The target is the bacterial copper chaperone CopZ.

Target sequence: MTNKTLQLEGMTCPTCVLKIEKLLKKTKGIEESEVLYNSGRVKVGFDEETVSIDDISAAIEQLGYRVVSVK

Starting minibinder: SPEVKAEYIKTTLEFVALGLENVKDENIRADLRALRKMAEDGKDLEGIMDAADKILQKIQKAPGVKKLDELEALFQRIFALFKALQ

Structure prediction before any mutation:
């Protein structure tokens, strides 16, 4: 299991948390997730054989949030 | 940057103190005490940042918390210091 923290821009409303949480719960290969609204960070634990960090980032960006960095 | 780390810890403790003065919810208060212990230990800097974020989210959902804007301002200073430590 790989753990990454994504720094986002554009997470400006409380409903953004619910949208991102719902997306991450639907994404195969994500085993753990946490949305940190006040710092604009998303933490994910995932199986690299099933999903890539690039796929996760792209899905978040399709919701309208910019992924500024991955750590 | 021991100076930035010290300020990060100090500001986190200020956030905890202000939270305990203004939040009545015992579950949130327990979280604040746990964060205080983490800050006093000073070893898990990312865990401190994560805990502060989750606590502030709970405070934002609680009705009628006094000084919410000051708590949010302290949080943003904690986060700025955290970024400087990275």
């Amino acid at each position: 299991m790989t753990n990454k923290t994504l720094q986002l821009e554009g997470m400006t409303c409380p409903t953004c948390v619910l949208k991102i949480e719902k997306l991450l719960k639907k994404t195969k290969g994500i085993e753990e997730s946490e949305v940190l609204y006040n710092s604009g960070r998303v933490k994910v634990g995932f199986d690299e054989e099933t999903v890539s960090i690039d796929d996760i980032s792209a899905a978040i960006e399709q919701l309208g949030y910019r992924v500024v960095s991955v750590k | 940057s021991p100076e930035v780390k010290a300020e990060y810890i100090k500001t986190t403790l200020e956030f905890v103190a202000l939270g305990l003065e203004n939040v009545k919810d015992e579950n949130i208060r327990a979280d604040l005490r746990a964060l205080r212990k983490m800050a006093e230990d000073g070893k898990d800097l990312e865990g401190i940042m994560d805990a502060a974020d989750k606590i502030l989210q709970k405070i934002q959902k609680a009705p009628g918390v006094k000084k919410l804007d000051e708590l949010e301002a302290l949080f943003q200073r904690i986060f700025a210091l955290f970024k400087a430590l990275q």

All structures and outcomes here were computed rather than measured, with each effect resting on a model's assessment of the predicted interface.

The first mutant carried D53→L on the binder, and its predicted affinity fell sharply against the starting design, which served as the template. D53, on helix 3, had rested against the target's L36 and N38, hydrogen-bonding to S39 and the backbone of N38 and S39. A leucine side chain cannot make those bonds, which probably explains why the model found no convincing way to dock it.

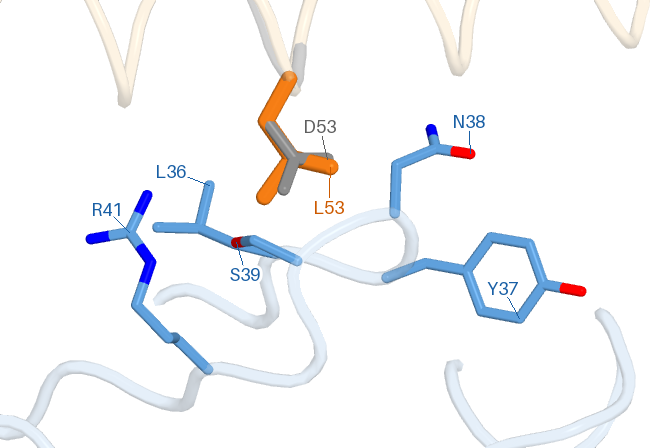
D53→L overlaid on the template's pose, with the old side chain gray, the new one orange, and target residues including L36, N38 and S39 blue. Throughout, dashed lines are the polar contacts of just the one model drawn; a bond that most other predictions lack is treated as absent in the text.

The E46→K mutant, built from the same template, was the weaker binder in the prediction. On helix 3, E46 had formed a salt bridge with the target's K43. Lysine found a hydrogen bond to target T5 but brought positive charge close to R41 and K43, apparently a poor trade.

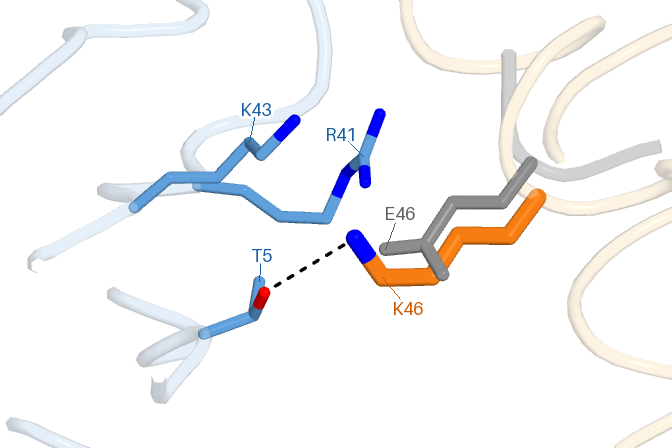
E46→K beside target residues T5, R41 and K43.

With M49→R and Q76→Y included, the binder was expected to underperform the template badly. M49 had only grazed the target's R41, while Q76, on helix 4, had hydrogen-bonded to the target backbone at N38. No reliable binding arrangement emerged. Charge repulsion or tyrosine's bulk could have been responsible.

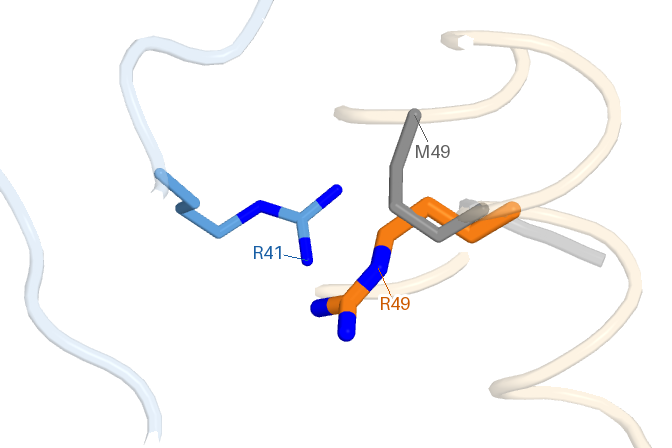
M49→R next to the target's R41.

The D50→L mutant was modelled as a far worse binder than the template. D50, on helix 3, had lain against target L36 and formed salt bridges with R41 and K43, though it also sat near the negative E34. Leucine removed the charge, and with it, it seems, the attraction that held the complex in a definite arrangement.

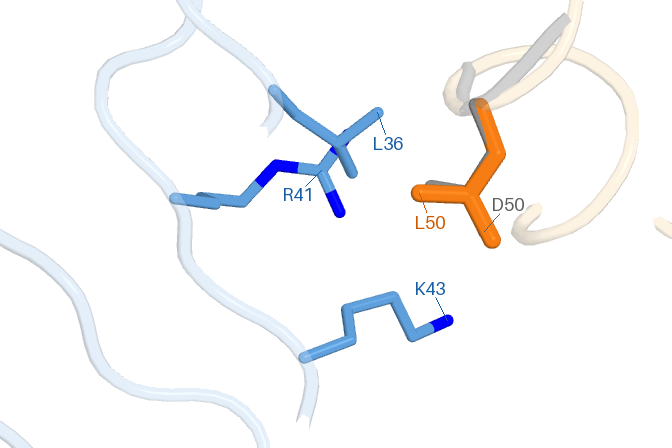
D50→L overlaid on the template's pose, with target L36, R41 and K43.

The mutant combining M49→R and D53→S bound much worse in the prediction, and its placement was uncertain. Serine may have been too short to reproduce aspartate's hydrogen bonds to target N38 and S39, but the arginine introduced near target R41 was also a suspect.

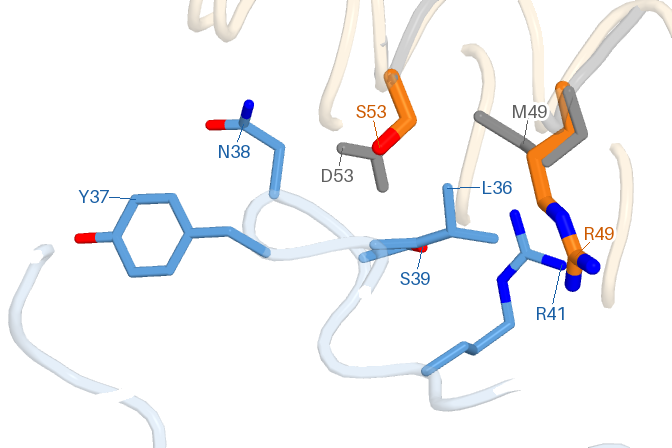
D53→S and M49→R overlaid on the template's pose, near target N38, S39 and R41.

For Q57→D with R77→K, predicted affinity stayed about level, and the template was kept. Q57, on helix 3, had touched target Y37 and hydrogen-bonded to the V35 backbone, whereas aspartate only brushed Y37 and N38. Binder position 77 made no lasting contact either way. Elsewhere, the binder's D53 gained a backbone hydrogen bond with target N38 as its Q76 lost one.

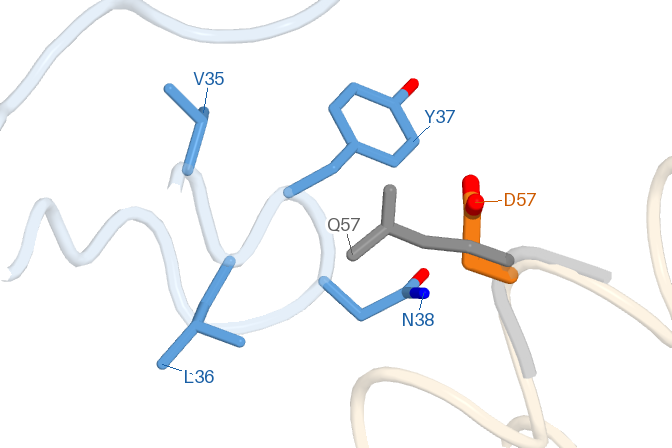
Q57→D alongside target V35, Y37 and N38.

Built from the unchanged template, D50→Y was by far the weaker predicted binder and could not be docked with confidence. A large, neutral ring was presumably a poor replacement for a compact carboxylate paired with the target's R41 and K43.

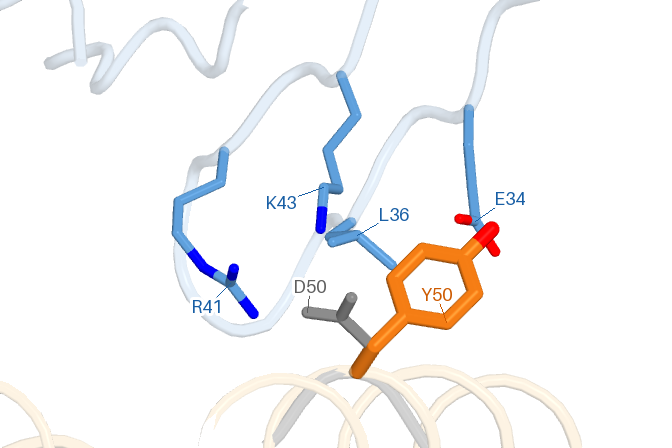
D50→Y overlaid on the template's pose, among target E34, L36, R41 and K43.

Carrying E46→V and F79→Y, the binder was predicted to trail the template by a wide margin. Valine could not keep the salt bridge to target K43, and tyrosine added a hydroxyl to a helix 4 ring that had leaned on target S39. The modelled complex was unreliable, and neither substitution could be singled out.

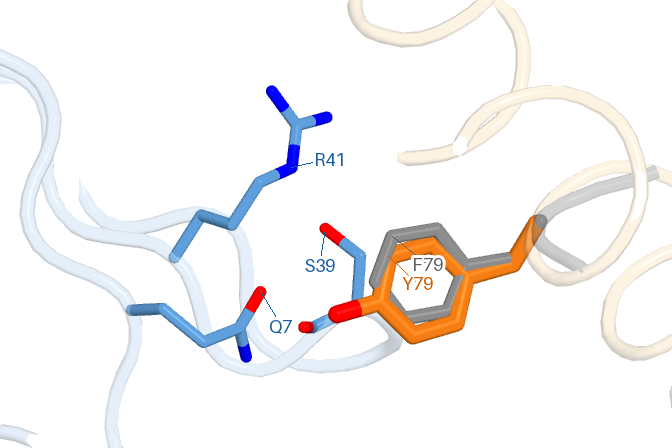
F79→Y overlaid on the template's pose, with target Q7, S39 and R41.

The D50→E mutant was computed to be a much worse binder than the template, with no well-defined position on the target. Glutamate kept the negative charge and added just one methylene group. That suggested that bridging the target's R41 and K43 depended on length as well as charge.

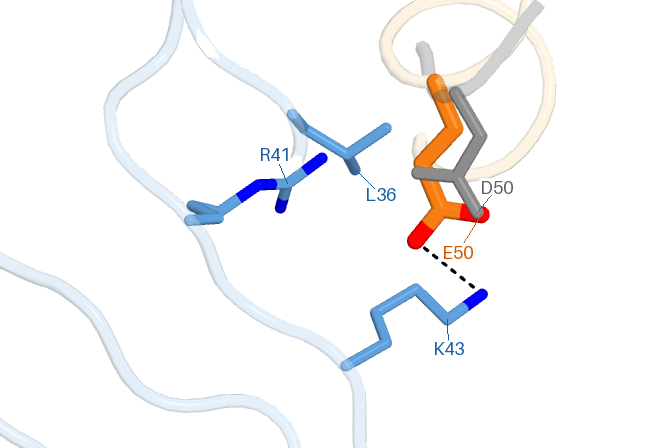
D50→E with target L36, R41 and K43.

The Q60→T mutant was predicted to bind about as well as the template and was not carried forward. Threonine gave up the hydrogen bond from this helix 3 position to target N38. The binder's Q57 and Q76 also lost their bonds to the target backbone, while its D53 gained a backbone bond with N38. The lost bonds therefore looked dispensable here.

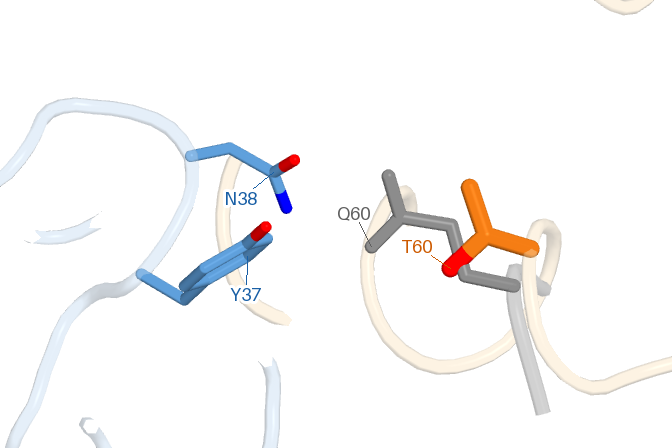
Q60→T near target Y37 and N38.

For E26→Q with K54→R, predicted affinity rose sharply, and this mutant became the template. Position 26, on helix 2, had no steady hold on the target before or after. On helix 3, K54 had touched target E34 and L36 and formed a salt bridge with E34, a bridge that arginine preserved. The binder's D50 now nestled against target K43 and was no longer close to E34. Arginine's broad charged tip may have held those two acids apart.

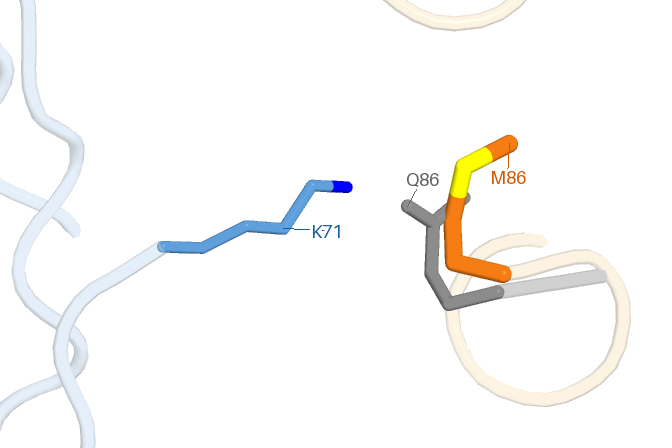
Q86→M overlaid on the template's pose, beside target K71.

The mutant pairing Q76→D with Q86→M, built from the starting design just before that change of template, was much the weaker binder in the prediction and had no trustworthy placement. Aspartate could not donate a hydrogen bond as glutamine may have done to the target's N38 backbone. Q86, at the binder's tail, had only skimmed target K71, but the two effects were not separated.

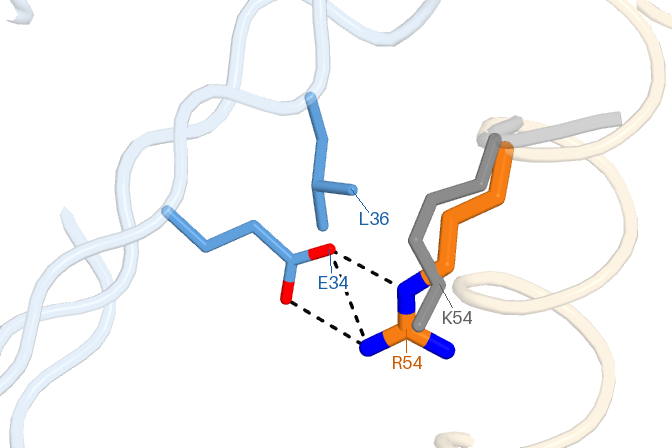
K54→R facing target E34 and L36.

With E46→N and D50→L added to the new template, the binder was expected to fall far behind it. Both acids facing the target's R41 and K43 were gone, and the model could not settle on a complex. This agreed with the earlier result for D50→L alone and revealed little about E46→N.

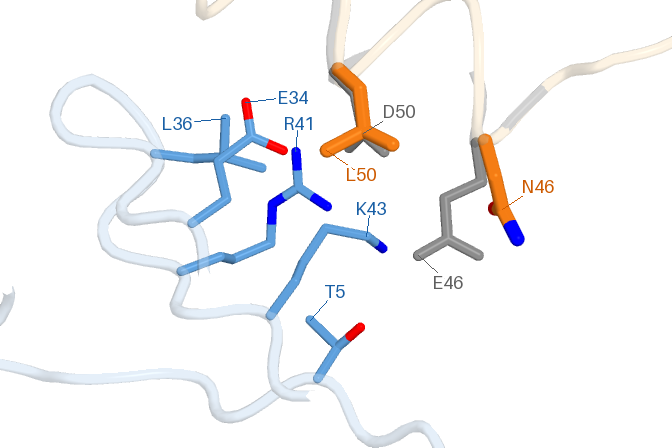
D50→L and E46→N overlaid on the template's pose, near target L36, R41 and K43.

The mutant with D50→N and F82→S was a far worse predicted binder than the template. Asparagine hydrogen-bonded to target R41 in place of aspartate's salt bridges, and the binder's E46 lost its bridge to K43 too. Lost charge was a plausible cause, although replacing F82, which had no regular target contact, might have destabilized helix 4.

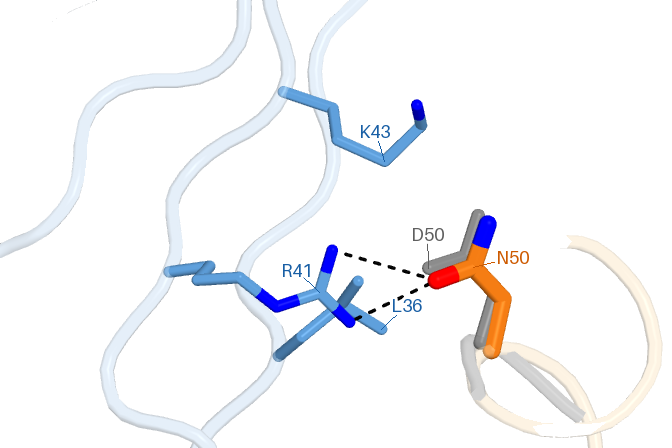
D50→N beside target L36, R41 and K43.

The Q60→M mutant bound much worse in the model. Methionine merely brushed target N38, where glutamine had made a hydrogen bond. The binder's Q76 lost its bond to that residue's backbone, while its D53 gained a backbone bond with N38 and its E46 a salt bridge to target R41. Threonine had been tolerated on the earlier template despite similar losses, so the contacts did not explain this drop.

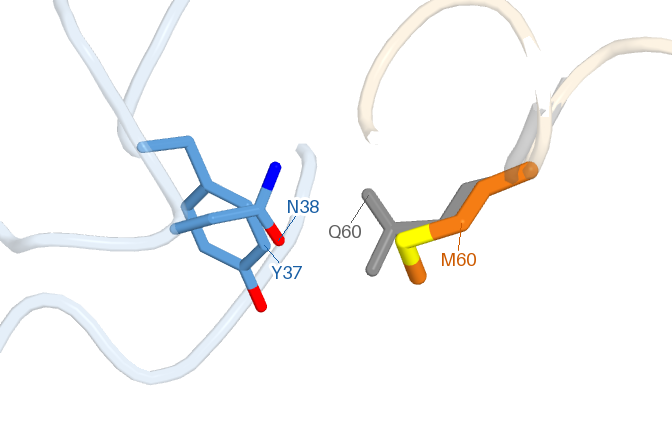
Q60→M near target Y37 and N38.

For Q57→N, predicted affinity rose, and the substitution joined the template. Glutamine had rested on target Y37, whereas the shorter asparagine only grazed Y37 and N38, and the binder's D53 lost a hydrogen bond to N38. These contacts offered no clear reason for the gain.

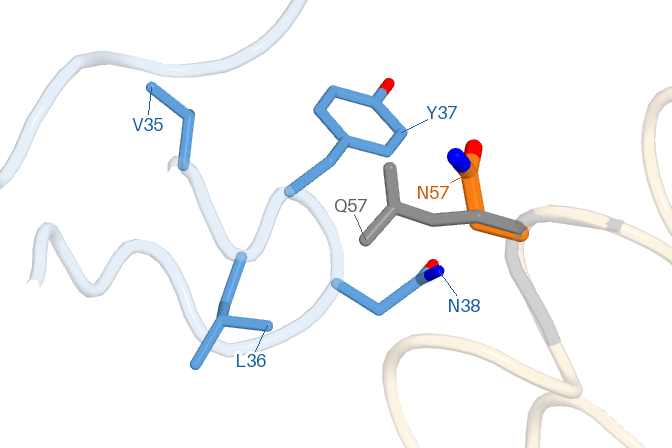
Q57→N alongside target V35, Y37 and N38.

The R54→K reversal, built from this updated template, was the weaker predicted binder. Lysine still formed a salt bridge with target E34 and also touched L36, and the binder's D53 gained a backbone bond with N38. However, its D50 no longer packed against target L36 and K43. This isolated a benefit from arginine, perhaps through helping to seat D50.

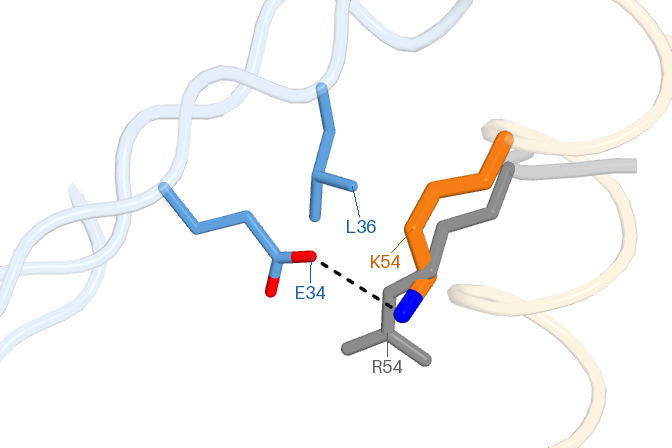
R54→K facing target E34 and L36.

The best design overall carried E26→Q, K54→R and Q57→N. It had a confidently modelled interface and was predicted to bind far better than the starting design.

Final sequence: SPEVKAEYIKTTLEFVALGLENVKDQNIRADLRALRKMAEDGKDLEGIMDAADRILNKIQKAPGVKKLDELEALFQRIFALFKALQ

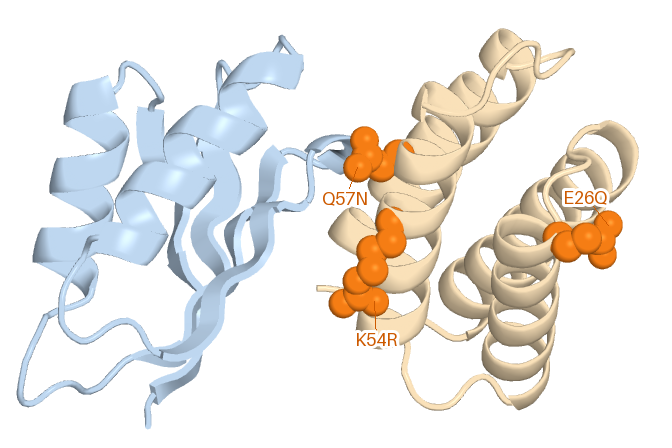
The whole final complex, with the target pale blue, the binder pale orange, and side chains that differ from the start as orange spheres.

Against CopZ, the predictions favored a binder whose helix 3 matched the target's charges: glutamate at 46 for K43, aspartate at 50 for R41 and K43, and arginine rather than lysine at 54 for E34. They also favored aspartate at 53 for hydrogen bonds around target N38 and S39, with the binder's hydrophobic L56, F75 and F79 packed against that same patch. Asparagine was preferred to glutamine at binder position 57, while 60 accepted glutamine or threonine.

The changes to avoid, by these predictions, were a positive charge at 46, leucine at 53, methionine at 60 and, most consistently, any of the tested replacements for D50, even glutamate.